The target is the pyrroline-5-carboxylate reductase catalytic N-terminal domain-containing protein from Rhodococcus sp. LB1.

Target sequence: MQTIAIIGSSMIGESVARLAVAAGYNVIISNSRGPETLTGRADRLGPRVRAATSVDAIRGGDIIVAAVPFSAYEQLPADELAGEIVIDTTNYYPMRDGAHPEVQEAAITTSELVQRHLKDSKVVKALNNQDFMHLLLNAAPEADPERTTLPIAGDDAAAKEAIIESLSTLVFDALDIGPLAESWRSEPNTQLDVHRYVPDLPAGCMSNTSISRRTSAADSNRNL

Starting minibinder sequence: MTDEEIYKSLSSKKQIVFEMIVKFLKENKKSKNAEYIVNTTISQARLYYTEEQIELLQKEWKKN

Structure prediction before any mutation:
Amino acid sequence: MQTIAIIGSSMIGESVARLAVAAGYNVIISNSRGPETLTGRADRLGPRVRAATSVDAIRGGDIIVAAVPFSAYEQLPADELAGEIVIDTTNYYPMRDGAHPEVQEAAITTSELVQRHLKDSKVVKALNNQDFMHLLLNAAPEADPERTTLPIAGDDAAAKEAIIESLSTLVFDALDIGPLAESWRSEPNTQLDVHRYVPDLPAGCMSNTSISRRTSAADSNRNL
Amino acid sequence: MTDEEIYKSLSSKKQIVFEMIVKFLKENKKSKNAEYIVNTTISQARLYYTEEQIELLQKEWKKN
Repeated sequence: MQTIAIIGSSMIGESVARLAVAAGYNVIISNSRGPETLTGRADRLGPRVRAATSVDAIRGGDIIVAAVPFSAYEQLPADELAGEIVIDTTNYYPMRDGAHPEVQEAAITTSELVQRHLKDSKVVKALNNQDFMHLLLNAAPEADPERTTLPIAGDDAAAKEAIIESLSTLVFDALDIGPLAESWRSEPNTQLDVHRYVPDLPAGCMSNTSISRRTSAADSNRNL
Repeated sequence: MTDEEIYKSLSSKKQIVFEMIVKFLKENKKSKNAEYIVNTTISQARLYYTEEQIELLQKEWKKN
């Protein structure tokens, strides 16, 4: 039985944990504060869930889910994650996460930044484009033609195949949108982003950055 | 319907998500962007919950 390890205790992290338990995975949850802060959550999620340090969660996991704020990506333990498949669920919100000029200037995607930090990991952008209500309420049986299709992006073909299979087990279809360089298409305020929450952004700042990316996404979205 | 009857009318999945929304809003009620977070979250929840259920949800997260 495969094990999903989750780093971070965000709403997306809890949602993935619930979906994974329902699908029959063993689940390890972790955060930066320590496993004692998560024992109540692990108990409520059921007997397939345990709380651990992030290092122990990584060691126990077959697939690692990064459910931290984007601002925390440099705190992910790159050495312990070497060789692992890492699902990047992060979203960049400039007012929350601060300035990242390369991303703001569209020179690099947020997942390319994560991959640069996790240089020996197999980063796959996935699960970032849906709010937690949608993920939990719209999970559908594999035979249901109305299954939600989630975009994924990544540079390692085998890692993407593993994530496609895991998403199918979690009751989602997957659409491979290419390498991490193409993952901007599912970032906040793009055509594949069904979650439009953007706290603290002045409309002007948002429009300038998003207009550049939206134009490219709009052209490509016609082919989806 | 009473508040308890409204809550009990929710499916098991909707009860779980309801409680997660309440928790999320409580955790963010003192953030610098609380009003925006609350308004956006409630707007999203209207896709899944009736007005009566949203009224209950609003009551629940505003409790201590």

Every structure described here, and every rise, fall or lack of change in binding, is computed rather than measured.

## Variant 1: Helices 2 and 3

Here V17M/K23Y/I37M/Y48L is predicted to lower binding sharply relative to the starting design. The binder shifts, and its Met17 keeps the target's Met133 and Leu137 but loses Leu136. Tyr23 gives up lysine's salt bridge to target Glu14, Met37 leaves target Tyr197, and Leu48 cannot make tyrosine's hydrogen bonds to target His134 and Asn138. New polar contacts elsewhere apparently fail to compensate.

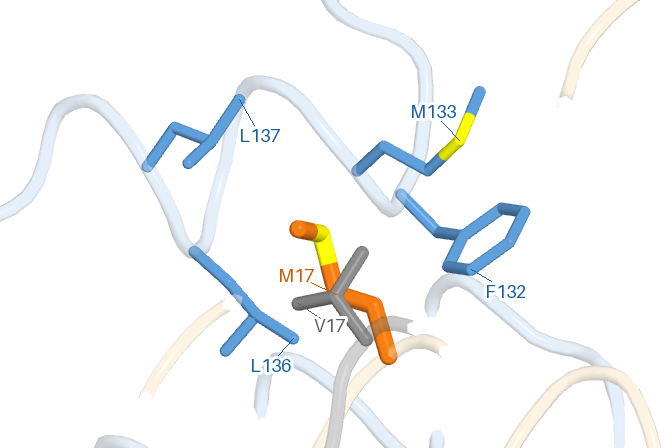
V17M beside Phe132, Met133, Leu136 and Leu137, with the old side chain gray, the new one orange and target residues blue. The close-ups each come from a single predicted structure, whose polar contacts are dashed; the text goes by what most predictions agree on, which may be fewer bonds.

## Variant 2: Positions 13 and 45

Provided K13Q/A45I is present, the binder's predicted hold on the target loosens greatly. Gln13 trades packing on target Leu137 for contact with Ala140 and a hydrogen bond to Leu136's backbone. Ile45, like alanine, only grazes target Met133. The binder moves, separating Ile21 from target Phe132 and Phe24 from target Met11, and these hydrophobic losses may explain the decline.

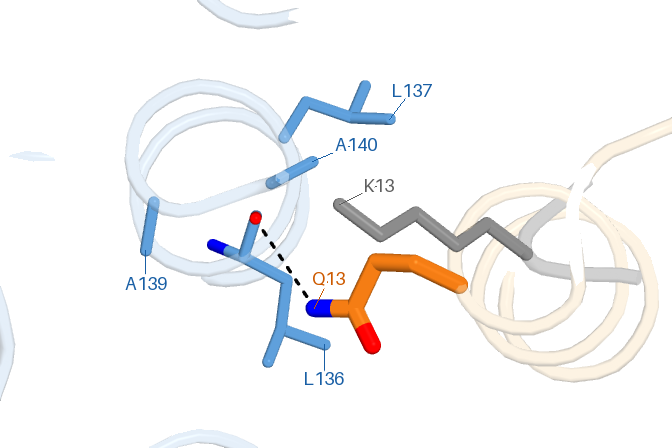
K13Q near target Leu136, Leu137 and Ala140.

## Variant 3: Polar replacements

In mutant F24H/Y36E/T40N/Q44S, predicted binding is preserved. His24 retains target Met11 and adds Phe132, Ser44 hydrogen-bonds to target Asp131, and Asn40 makes no lasting contact. Glu36 abandons tyrosine's packing on the target's Tyr197–Pro199 loop, so that contact is either dispensable or offset by the gains.

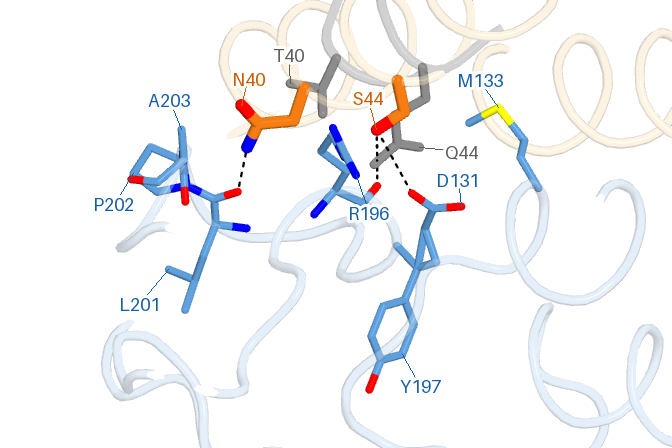
Q44S and T40N near target Asp131, Met133 and Tyr197.

## Variant 4: Positions 32 and 36

K32D/Y36F is expected to leave binding about as is. Asp32, in a binder loop, loses a faint contact with target Met95. Phe36 lacks the hydroxyl that bonded to target Val198's backbone and settles against Met95 instead, perhaps exchanging one modest contact for another.

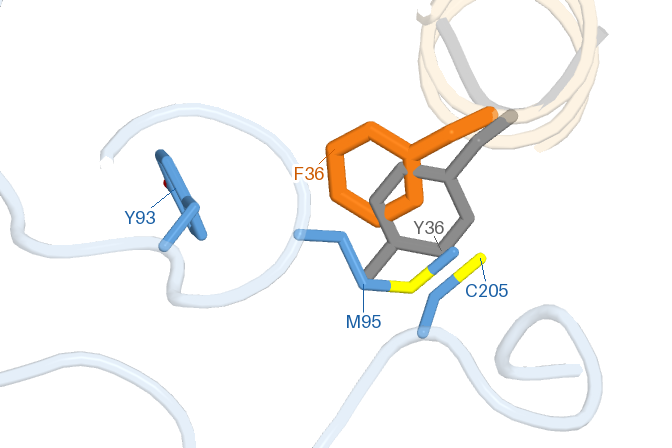
Y36F near target Tyr93, Met95 and Cys205, with the old binder overlaid on the new pose.

## Variant 5: Positions 32 and 37

For the K32R/I37M variant, we'd expect binding on par with the running best's. Arg32 brushes target Met95 as lysine does, and Met37 again loses target Tyr197. This suggests that the other changes account for the decline in variant 1.

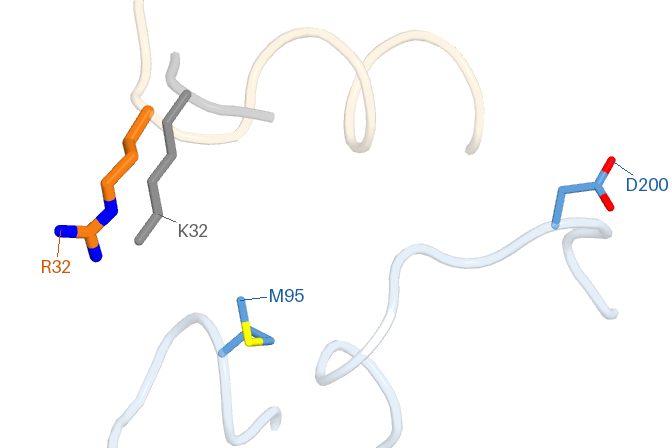
K32R near target Met95 and Asp200.

## Variant 6: Two valines

Here M20V/I21V is predicted to lower binding. The binder's long, flexible Met20 spans target Met11, Glu14, Phe132 and Leu136. Val20 keeps only Phe132 and picks up Arg18 as the binder shifts. Because Val21 retains isoleucine's partners, the lost reach at position 20 is the likelier cause.

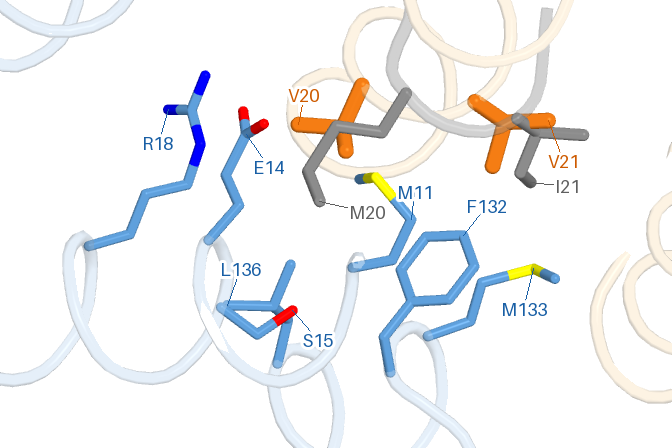
M20V and I21V near target Met11, Glu14, Phe132 and Leu136.

## Variant 7: Two arginines

With K13R/I16R present, the binder's predicted hold loosens greatly, and no reliable bound structure emerges. In the running best, Lys13 rests on target Leu137 and Ile16 on target Arg18. Arginine at position 16 could repel Arg18, though there are no modelled contacts to confirm this.

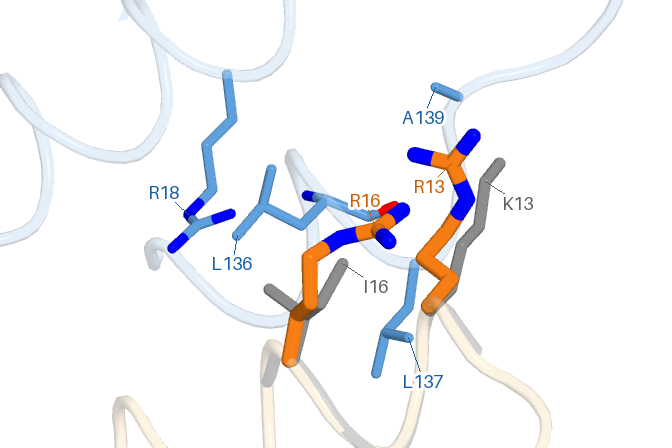
K13R and I16R near target Arg18 and Leu137, with the variant overlaid on the earlier design's pose.

## Variant 8: Helix 2 and the following loop

In mutant I21A/N33M, predicted binding is enhanced. The smaller Ala21 releases target Met133 but keeps Phe132. Met33 packs against target Tyr93 and Arg96, where asparagine had no stable partner. The binder repositions, bringing Lys32 onto target Met95, Tyr36 onto Tyr93 and Thr40 onto His195. Trimming one side chain may let the other reach this second patch, although neither is tested alone. Both changes carry forward in the new running best.

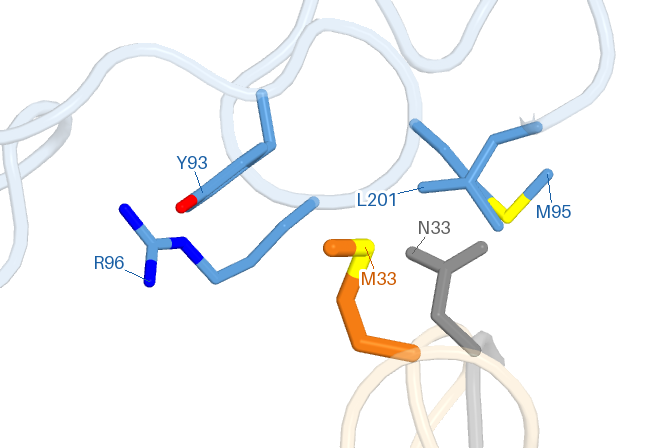
N33M near target Tyr93, Met95 and Arg96, with the old binder overlaid on the new pose.

## Variant 9: Helices 2 and 4

K13R/A21I/N28S/Q58N is expected to weaken binding greatly. Arg13 leaves target Leu137 for Ala139's backbone, while Ser28 and Asn58 make no lasting contact. Ile21 regains target Met133, but the binder shifts and both Met33 and Tyr36 lose target Tyr93. This fits the idea that a small residue 21 opens the second patch, though Arg13 may share the blame.

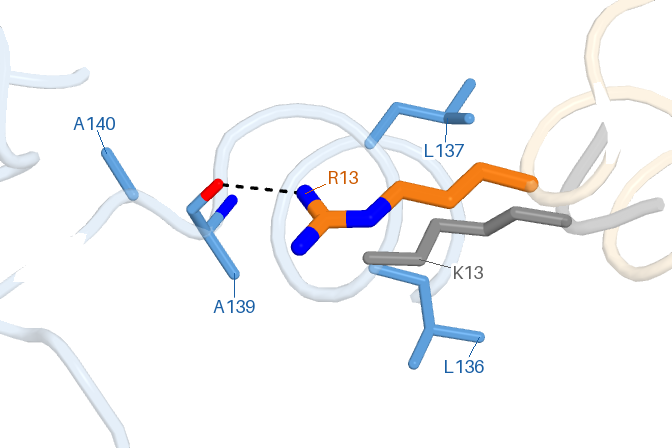
K13R near target Leu137, Ala139 and Ala140.

## Variant 10: Polar replacements revisited

For the F24H/K32D/T40N/Q44S variant, we'd expect binding similar to the running best's. His24 preserves phenylalanine's packing on target Met11 and Phe132. Asp32 and Asn40 largely withdraw from target Met95 and His195, respectively, while Ser44 hydrogen-bonds to target Asp131 and His134. The polar gains plausibly balance the lost packing.

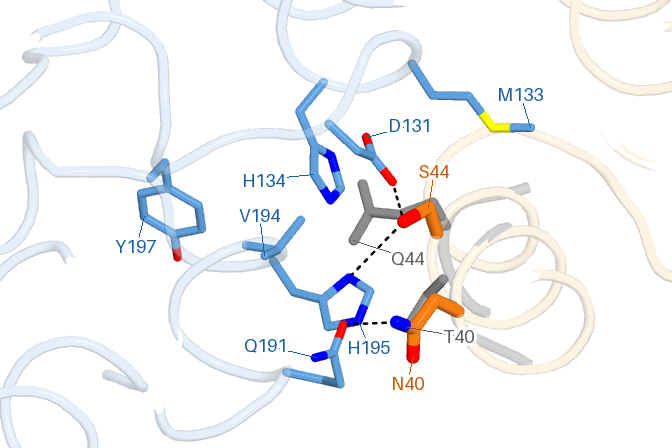
Q44S and T40N near target Asp131, His134 and His195.

## Variant 11: Positions 16, 23, 44 and 48

Here I16S/K23E/Q44E/Y48F is predicted to lower binding sharply. Ser16 replaces packing on target Arg18 with a hydrogen bond, and Glu23 finds no stable partner. Glu44 bonds to target His134 but places a negative charge beside Asp131, a plausible penalty. Phe48 loses tyrosine's hydrogen bonds, and the binder's Lys32 and Thr40 also disengage, so no single cause stands out.

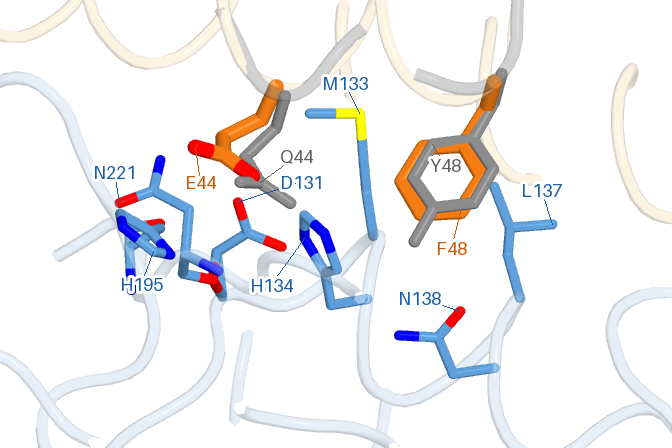
Q44E and Y48F near target Asp131, His134 and Asn138.

## Variant 12: Neighbouring aromatics

Provided Y48H/Y49W is present, the predicted hold loosens greatly, leaving no dependable model of the complex. The binder's Tyr48 covers target Met133, His134, Leu137 and Asn138, whereas Tyr49 only skims Met133 and Leu137. Histidine may be too small and polar for that surface, or tryptophan too bulky beside it.

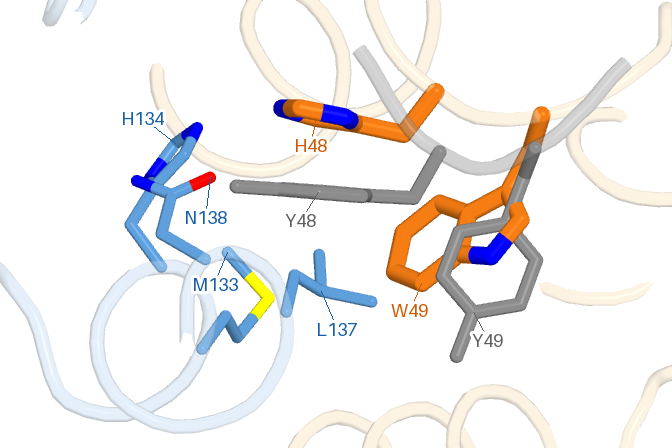
Y48H and Y49W near target Met133, His134, Leu137 and Asn138.

## Variant 13: Hydrophobic and aromatic replacements

In mutant M20F/Y36V/S43Y/Q44L, predicted binding is greatly diminished. Phe20 keeps methionine's partners and adds target Arg18, and Tyr43 reaches target Val198 and Pro199. However, Val36 leaves target Tyr93, Leu44 puts a nonpolar group against target Asp131, and the binder's Lys13 and Lys32 lose their packing. The added contacts evidently do not ensure a better fit.

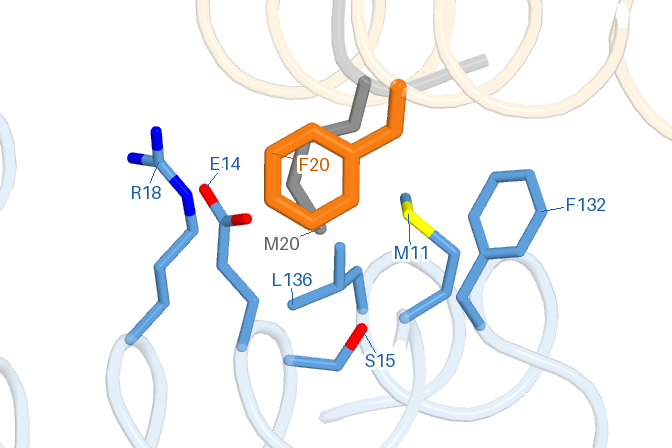
M20F near target Met11, Glu14, Arg18, Phe132 and Leu136.

## Variant 14: Positions 17, 23, 33 and 36

V17F/K23S/M33D/Y36I is expected to weaken binding severely, with no trustworthy bound arrangement. Phenylalanine may crowd the place where Val17 meets target Met133, Leu136 and Leu137. Asp33 and Ile36 replace both side chains that pack on target Tyr93, while Ser23 removes a charge near target Arg41. Their separate effects remain unknown.

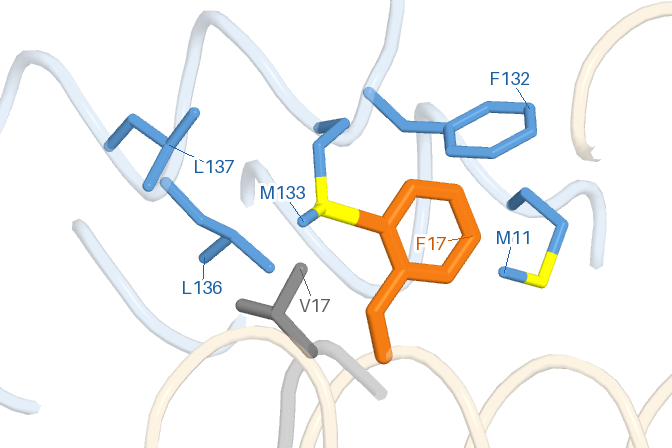
V17F near target Met133, Leu136 and Leu137.

## Variant 15: Positions 13, 24, 44 and 47

For the K13H/F24Y/Q44N/L47D variant, we'd expect binding stronger than the running best's. Where leucine had no stable partner, Asp47 hydrogen-bonds to target His134 and forms a salt bridge with Arg196. Asn44 hydrogen-bonds to target Asp131 without bringing a like charge.

On helix 2, His13 moves from target Leu137 to Ala140 and Pro141, Tyr24 keeps target Met11 and Phe132, and nearby Ser11 gains a hydrogen bond to target Glu142. Better polar pairing probably helps, though no change is isolated. All four carry forward in the new running best.

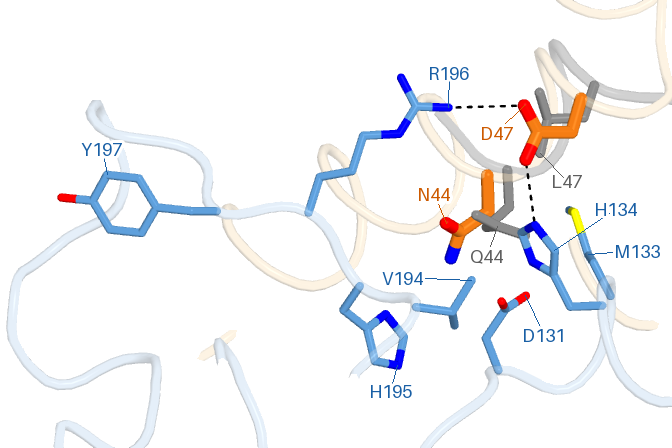
Q44N and L47D near target Asp131, His134 and Arg196.

## Variant 16: Positions 48 and 63

Here Y48F/K63E is predicted to keep binding steady. Phe48 loses the hydrogen bond to target Asn138 but keeps tyrosine's packing, and Glu63 stays clear of the target. The ring therefore seems to matter more than its hydroxyl. The binder's Asp47 also loses its salt bridge to target Arg196, suggesting that this bridge is not essential.

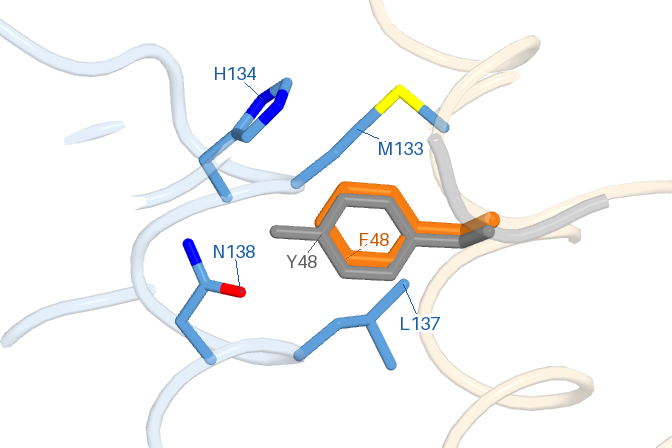
Y48F near target Met133, His134, Leu137 and Asn138.

## Variant 17: Charges along helix 2

With H13E/K23R/Y24K/Y48F present, the binder's predicted hold stays about the same. Glu13 retains target Ala140 but approaches the like-charged Glu142. Arg23 forms a salt bridge with target Glu14 while remaining near Arg41 and Arg44, so attraction and repulsion may cancel. Lys24 still packs on target Met11 and Phe132, presumably through its hydrocarbon stem, and Phe48 behaves as before.

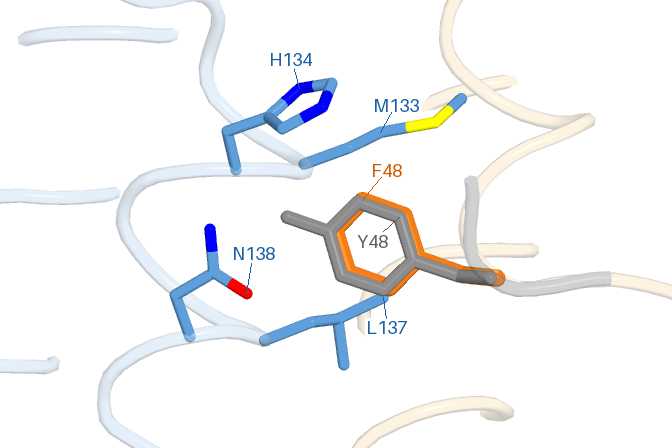
Y48F beside target Met133, His134, Leu137 and Asn138.

## Variant 18: Positions 17, 32, 35 and 41

In mutant V17S/K32R/E35N/T41H, predicted binding is greatly diminished, and no credible complex emerges. The binder's Glu35 and Thr41 make only glancing contacts, and Arg32 is tolerated in variant 5. Suspicion falls mainly on Ser17, a small polar replacement for the valine that packs on target Phe132, Met133, Leu136 and Leu137, although the bulkier His41 could contribute.

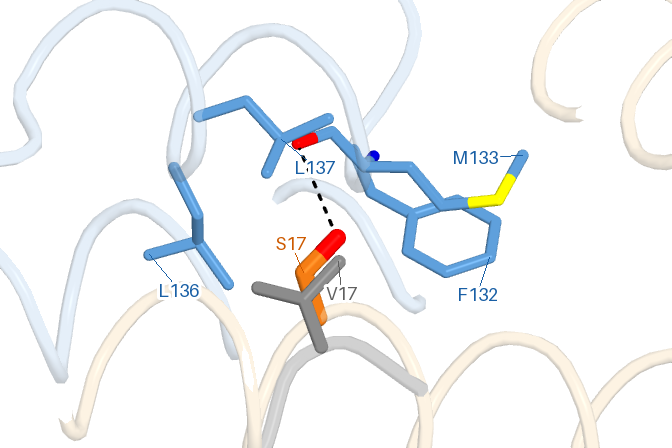
V17S near target Phe132, Met133, Leu136 and Leu137.

## What the predictions favor

The best design overall is variant 15, which combines K13H/I21A/F24Y/N33M/Q44N/L47D. It is predicted to bind far better than the starting design, with a confidently modelled interface.

Final sequence: MTDEEIYKSLSSHKQIVFEMAVKYLKENKKSKMAEYIVNTTISNARDYYTEEQIELLQKEWKKN

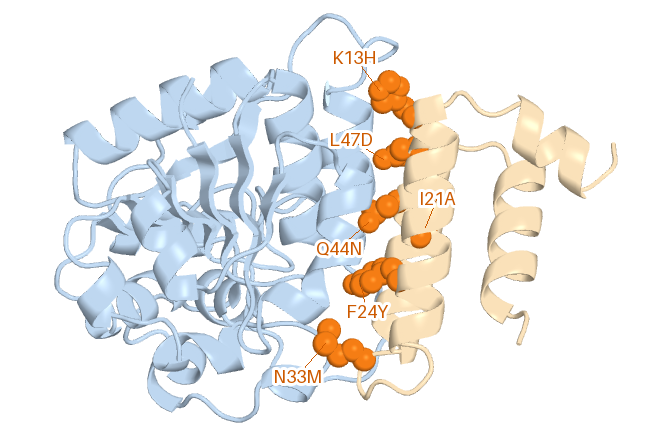
The final complex, with the target pale blue, the binder pale orange and side chains that differ from the start as orange spheres.

The predictions favor close hydrophobic packing on the target's Met11, Phe132, Met133, Leu136 and Leu137. On the binder, this means compact valine at 17, flexible methionine at 20, and tyrosine or phenylalanine at 48. Every variant altering 17 or 20 fares worse, though always alongside other changes. Position 24 is more forgiving, accepting rings or lysine.

Small Ala21 together with Met33 appears to extend the interface to target Tyr93 and Arg96, supported by the binder's Tyr36. Around target Asp131 and His134, the models favor a short, neutral hydrogen-bonding residue at 44 and aspartate at 47, while histidine at 13 suits target Ala140 and Pro141.

On this evidence, the changes to avoid are resizing or adding polarity to Val17, restoring bulk at 21, removing the packing on target Tyr93, placing arginine at 13, and setting like charges against target Arg18 or Asp131.